Residue replacements in a minibinder against 1,2-phenylacetyl-CoA epoxidase subunit D

The target was subunit D of bacterial 1,2-phenylacetyl-CoA epoxidase.

Target sequence: MNTVEDVRDALREVLDPEYPISLVDLGLIRGIEVKGSKAEIKLTYTCMGCPAMDMIQDDVRDRILEMDGIDEVDIEVVWETWSRKDITPLGKKRLKEVGVV

Starting binder sequence: SELKRMIYTFAEFLYEAMLRKVRYYGGEEDRRRLEELARRYELLASLRESDPSDREVLRRFDEFLRVFEILRRKFGSESFNRYFEWQKNRIYQ

Here is the predicted structure of the unmutated complex.
């Protein structure tokens, strides 16, 4: 049985194209639920009208469907505003290490 | 400059995205091409320490993209390719 944390760990492998760290460390994952073999993800984005939204959703779906025991993924884009303050301390460290910020 | 930062960010994302796709779906030939991509990425990334001109960064990025395009044609999804072209236009326009 997959847990919320198993899904969150998988999402640490999905990167944002503008800030090349995981969606988790960027603070874009706003909710995770697991109901048997179904994962439900609430996702926000770094900027309004970002053309990468379709790509990011596809990447999330692809990664989660690779998990053993998951056969369905729902992604809800939510209205929650993102700012740089949502980046985790680990995310900030990794951005410094790669020289992006 | 803003252009150089866009290039470094884009190249990092492209490399990391392709690394994952080749690791999961790639064969031996794809892995060899990924190694060449990594070398070209490293050459581009190393320029950050030398205060390069925009032209120098663009030249290394062009070299990176020549190998990247081979992998993109094989592993790129429709949504990935739309994003790739959009961002490339911002850099070369």
């Amino acid at each position: 049985m997959n847990t919320v944390e198993d899904v969150r760990d998988a999402l640490r492998e999905v990167l944002d194209p503008e800030y090349p760290i995981s969606l988790v460390d960027l603070g874009l994952i706003r909710g995770i639920e697991v109901k048997g073999s179904k994962a439900e993800i609430k996702l926000t984005y770094t900027c309004m009208g970002c053309p990468a939204m379709d790509m990011i959703q596809d990447d999330v779906r692809d990664r989660i469907l690779e998990m053993d025991g998951i056969d369905e993924v729902d992604i809800e884009v939510v209205w929650e505003t993102w700012s740089r303050k949502d980046i985790t301390p680990l995310g900030k460290k990794r951005l410094k290490e790669v020289g992006v910020v | 400059s803003e252009l150089k930062r866009m290039i470094y960010t884009f190249a990092e994302f492209l490399y990391e995205a392709m690394l994952r796709k080749v690791r999961y779906y790639g064969g031996e030939e794809d892995r060899r091409r990924l190694e060449e991509l990594a070398r070209r990425y490293e050459l581009l990334a190393s320029l950050r320490e030398s205060d390069p001109s925009d032209r120098e960064v663009l030249r290394r990025f062009d070299e990176f993209l020549r190998v990247f395009e081979i992998l993109r044609r094989k592993f790129g999804s429709e949504s990935f390719n739309r994003y790739f072209e959009w961002q490339k236009n911002r850099i070369y326009q």

All structures and outcomes were predicted by a model, and none was tested experimentally.

The replacement of W to Y at position 86, in binder helix 4, was predicted to impair binding severely. The tryptophan had rested against target P51, whereas the variant could not be placed reliably on the target. Proline rings pair well with aromatic faces, and the smaller ring of tyrosine may have offered too little surface.

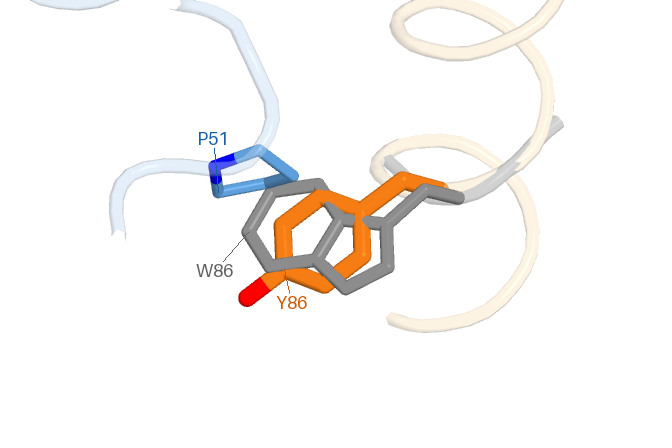
W to Y at position 86, overlaid on the earlier pose near target P51, with the old side chain in gray, the new one in orange and target residues in blue. Dashes in these pictures mark polar contacts in a single prediction; a bond that most other predictions lack is treated as absent in the text.

Changing F to Q at position 13, in helix 1, made the starting design far less likely to bind, by the model. The phenylalanine had contacted target L15, D16, P17 and M55, and no dependable pose remained without it. A polar amide was probably a poor match for this largely nonpolar patch.

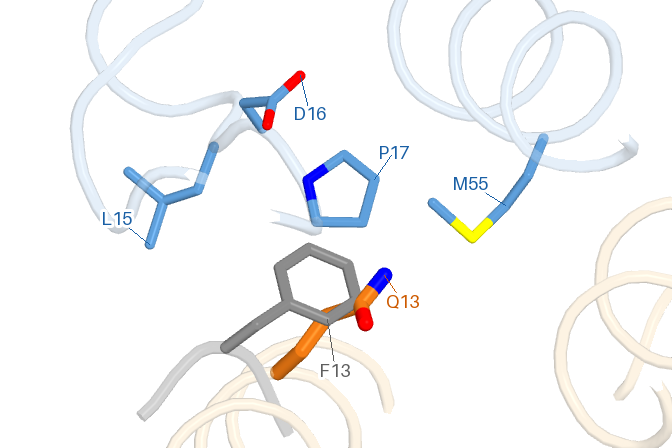
F to Q at position 13, with target L15, D16, P17 and M55.

F to D at position 13 was also predicted to impair binding greatly. The model again found no convincing arrangement for the complex. Besides removing the ring, aspartate would have brought a negative charge near target D16, a plausible further penalty.

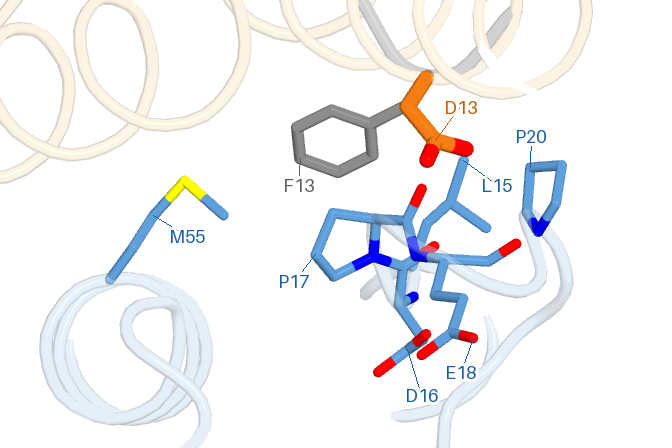
F to D at position 13, overlaid on the earlier pose among target L15, D16, P17, E18, P20 and M55.

With Y to M at position 83, in helix 4, the model rated binding much less likely. The tyrosine had lain against target P17, A52 and M55, while the variant's placement was uncertain. A flexible hydrophobic chain apparently could not stand in for a flat ring. The starting design remained the current lead.

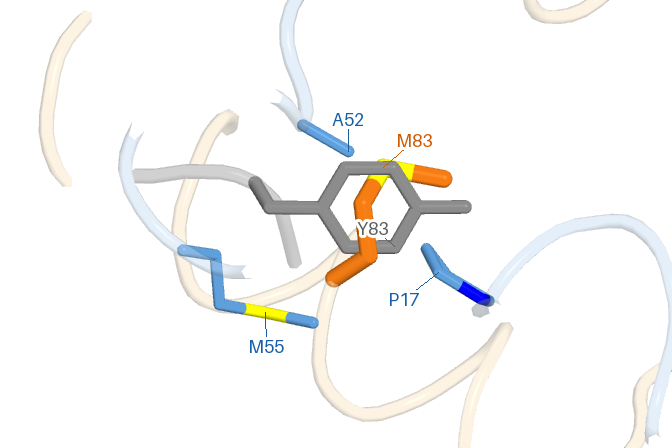
Y to M at position 83, with target P17, A52 and M55.

E to K at position 12, in helix 1, was predicted to improve binding, and this variant became the current lead. Glutamate had touched only target P20; lysine kept that contact and also reached target V98. Its longer hydrocarbon stem may have suited these nonpolar residues, and removing a negative charge near an acidic target loop may have helped.

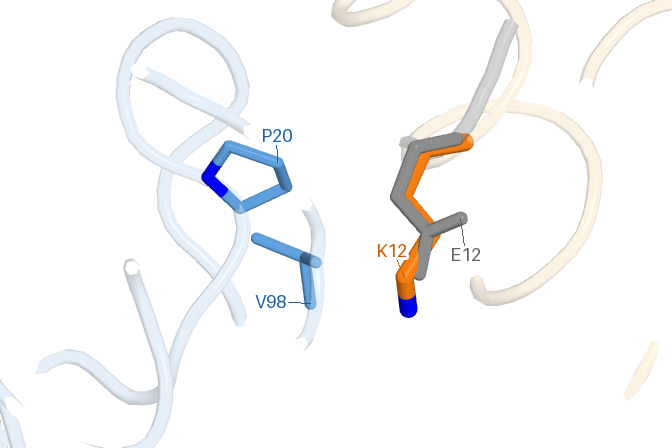
E to K at position 12, with target P20 and V98.

Y to R at position 8, in helix 1, left predicted binding about level with the current lead and was not kept. The tyrosine had made no consistent contact, and arginine only grazed target V98 and G99. Binder Y83 gained a hydrogen bond to target E18 while binder R48 lost one to the backbone of target V98, changes that may have offset each other.

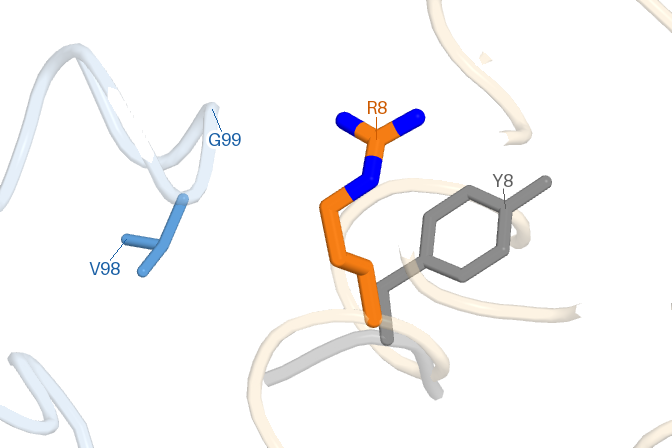
Y to R at position 8, with target V98 and G99.

A variant with Y to R at position 24, in helix 1, was about as likely to bind as the current lead, by the model, and was set aside. Arginine preserved the tyrosine's packing against target E66 and formed salt bridges with target E13 and E66, but approached the positive charge of target R63. Binder R20 traded its salt bridge with target E66 for contact with target L15 and a hydrogen bond to the backbone of target E13. Gains and costs seemed to balance.

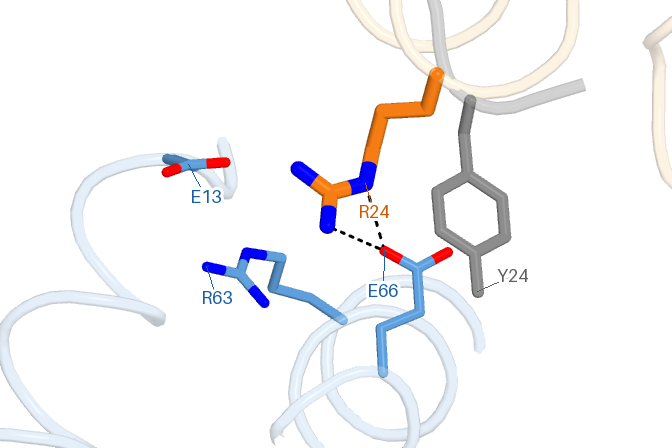
Y to R at position 24, with target E13, R63 and E66.

Combining L to K at position 19 with Y to R at position 24, both in helix 1, was predicted to improve binding, and both entered the current lead. Binder R24 lay against target E66, as tyrosine had, and added a salt bridge to it. Neither residue at position 19 contacted the target consistently. Since the arginine alone had been neutral, the benefit appeared to require the lysine, by itself or in combination, for reasons the contacts did not reveal.

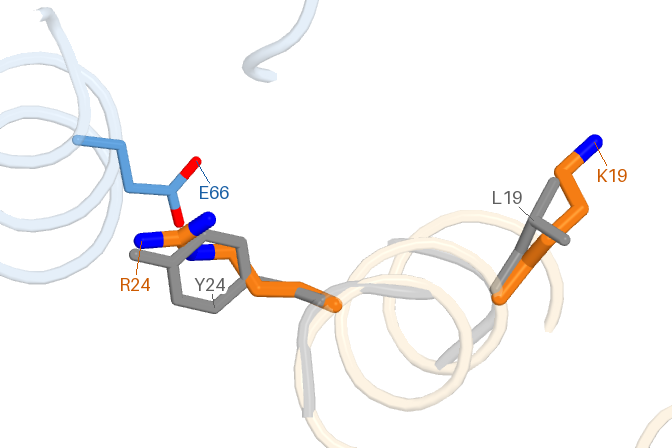
L to K at position 19 and Y to R at position 24, with target E66.

K to Y at position 12 made binding more likely, by the model, and the variant took over as the current lead. Tyrosine met the same target residues as lysine, P20 and V98. A rigid ring may have covered them more effectively, suggesting that nonpolar surface mattered more here than positive charge.

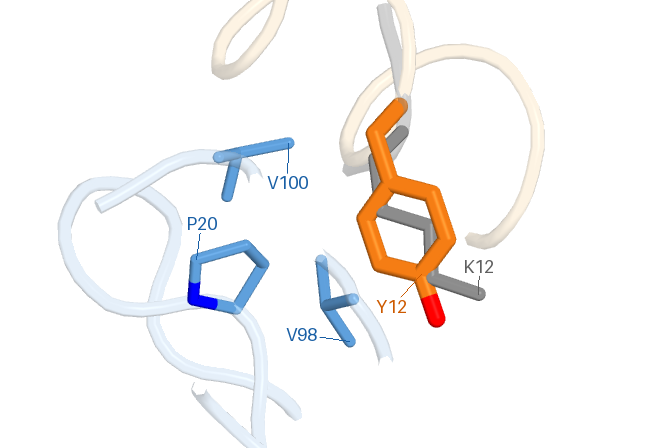
K to Y at position 12, with target P20, V98 and V100.

Y to V at position 8 had no appreciable effect on predicted binding and was dropped. In the current lead the tyrosine merely brushed target V100, and valine made no lasting contact. Binder T9 also lost its contact with target E18, at no evident cost.

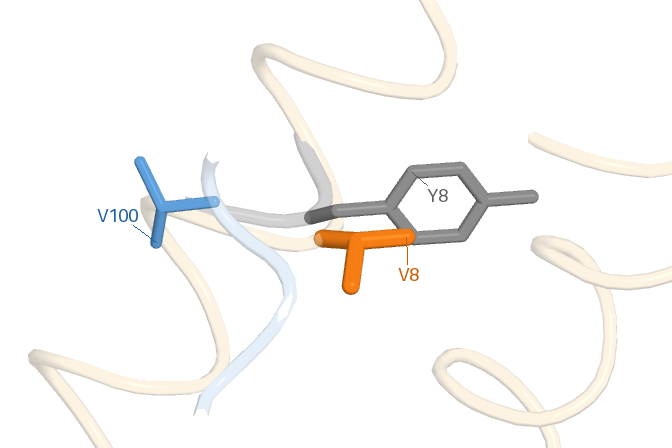
Y to V at position 8, with target V100.

Together, R to E at position 5 and Y to W at position 83 were predicted neither to improve nor to impair binding, so the current lead stood. Position 5, in helix 1, scarcely reached target V100 with either charge. Tryptophan retained the contacts with target P17, A52 and M55 and added P51, while binder R48 lost its hydrogen bond to target V98. Position 83 thus seemed to accept another aromatic residue, although this replacement was not tested alone.

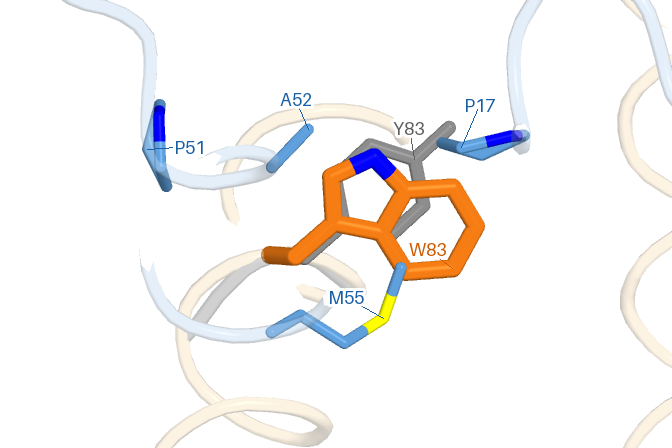
Y to W at position 83, with target P17, P51, A52 and M55.

T to V at position 9, in helix 1, left the modelled likelihood of binding essentially unchanged and was not adopted. The similarly shaped valine kept threonine's packing against target E18, P20 and V100 but could not make its hydrogen bond to the V100 backbone. Fit appeared to count for more than the hydroxyl group.

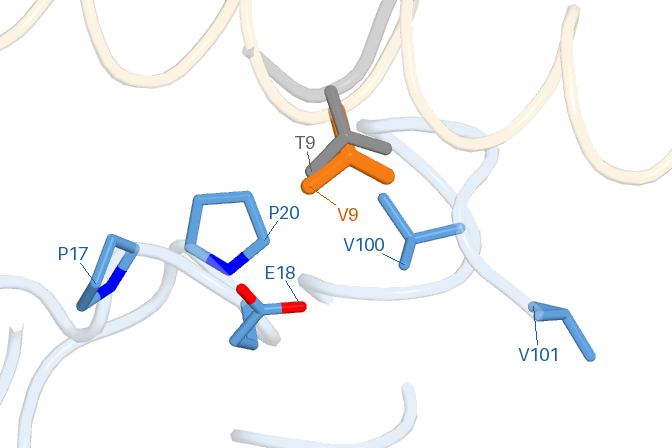
T to V at position 9, with target P17, E18, P20, V100 and V101.

Pairing Y to F at position 8 with T to V at position 9 was likewise predicted to be neutral, and neither was retained. Phenylalanine skimmed target V100 as tyrosine had, and valine again kept the packing without the hydrogen bond. Both hydroxyls seemed dispensable.

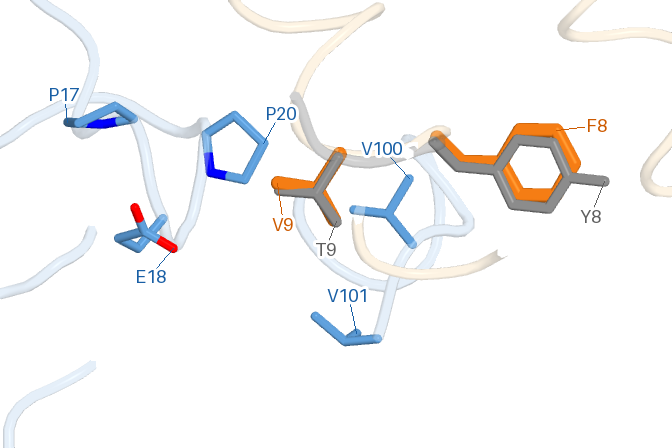
Y to F at position 8 and T to V at position 9, with target P17, E18, P20, V100 and V101.

After R to Q at position 24, the model found binding about equally likely, and the current lead kept its arginine. Glutamine stayed against target E66 without the salt bridge, and binder Y83 gained a hydrogen bond to target E18. Either the salt bridge contributed little or the new bond compensated for it.

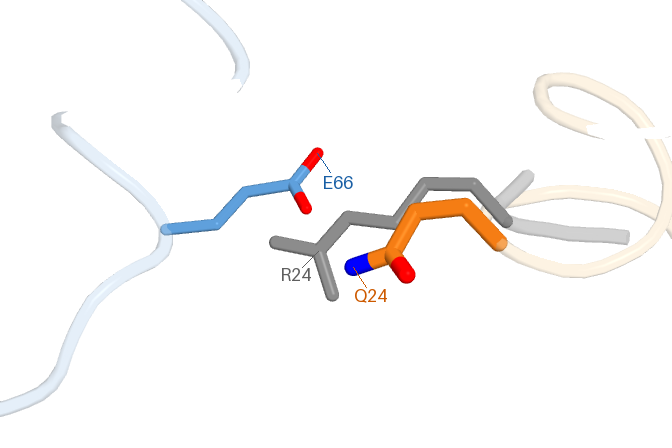
R to Q at position 24, with target E66.

R to P at position 5 with E to F at position 16, both in helix 1, made little difference to predicted binding and was not carried forward. Proline gave up a marginal contact with target V100, and phenylalanine hardly met target L15, against which glutamate had packed. The added hydrophobic bulk apparently found little to engage.

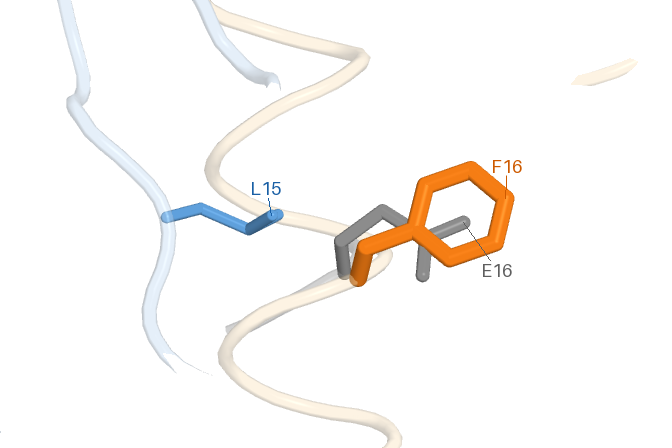
E to F at position 16, with target L15.

F to A at position 13 was predicted to impair binding sharply, leaving the current lead in place. Alanine still touched target P17 but no longer reached L15, D16 or M55. Target E18 lost contact with binder T9 and gained packing and a hydrogen bond from binder Y83. As with glutamine and aspartate, loss of the large nonpolar ring was the likely cause of the decline.

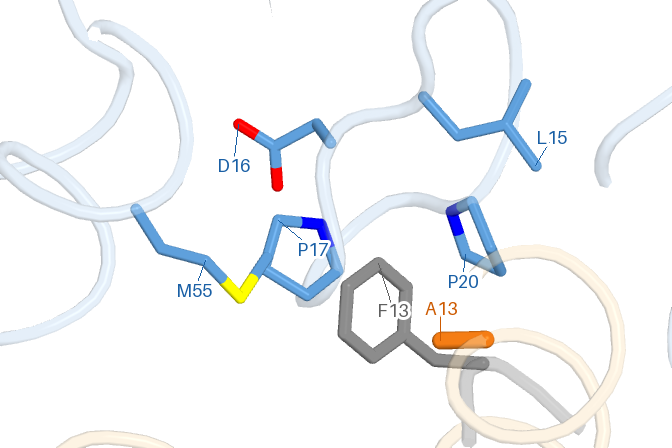
F to A at position 13, with target L15, D16, P17, P20 and M55.

The best design carried E to Y at position 12, L to K at position 19 and Y to R at position 24. By the model, it was far more likely to bind than the starting design, and its interface was predicted with confidence.

Final binder sequence: SELKRMIYTFAYFLYEAMKRKVRRYGGEEDRRRLEELARRYELLASLRESDPSDREVLRRFDEFLRVFEILRRKFGSESFNRYFEWQKNRIYQ

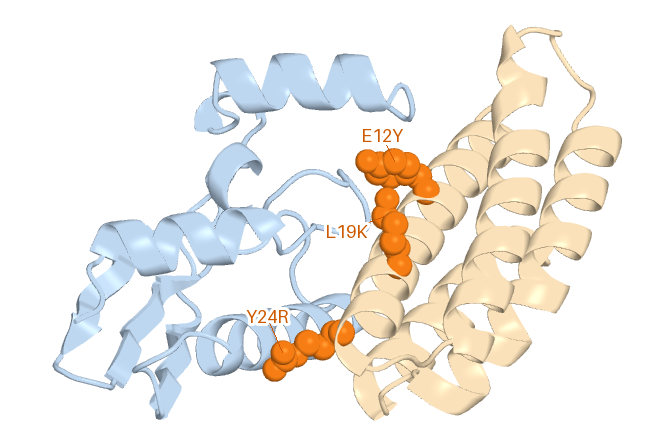
The final complex, with the target in pale blue, the binder in pale orange and side chains that differ from the start as orange spheres.

Overall, the predictions favored aromatic binder residues against the target's prolines and their nonpolar neighbors: F13 on target L15, P17 and M55; Y83, or possibly tryptophan, on target P17, A52 and M55; W86 on target C50 and P51; and Y12 on target P20 and V98. Binder position 9 accepted either threonine or valine. Binder K19 and R24 were favored as a pair, although glutamine then served about equally at 24, and positions 5 and 8 appeared permissive. Binder R48, S79 and R82 made polar contacts with target V98, D58 and D54, respectively, and binder F80 lay against target M55, but these were never varied. The changes to avoid, by the model, were small or polar residues at binder position 13, loss of the ring at 83 and a smaller ring at 86.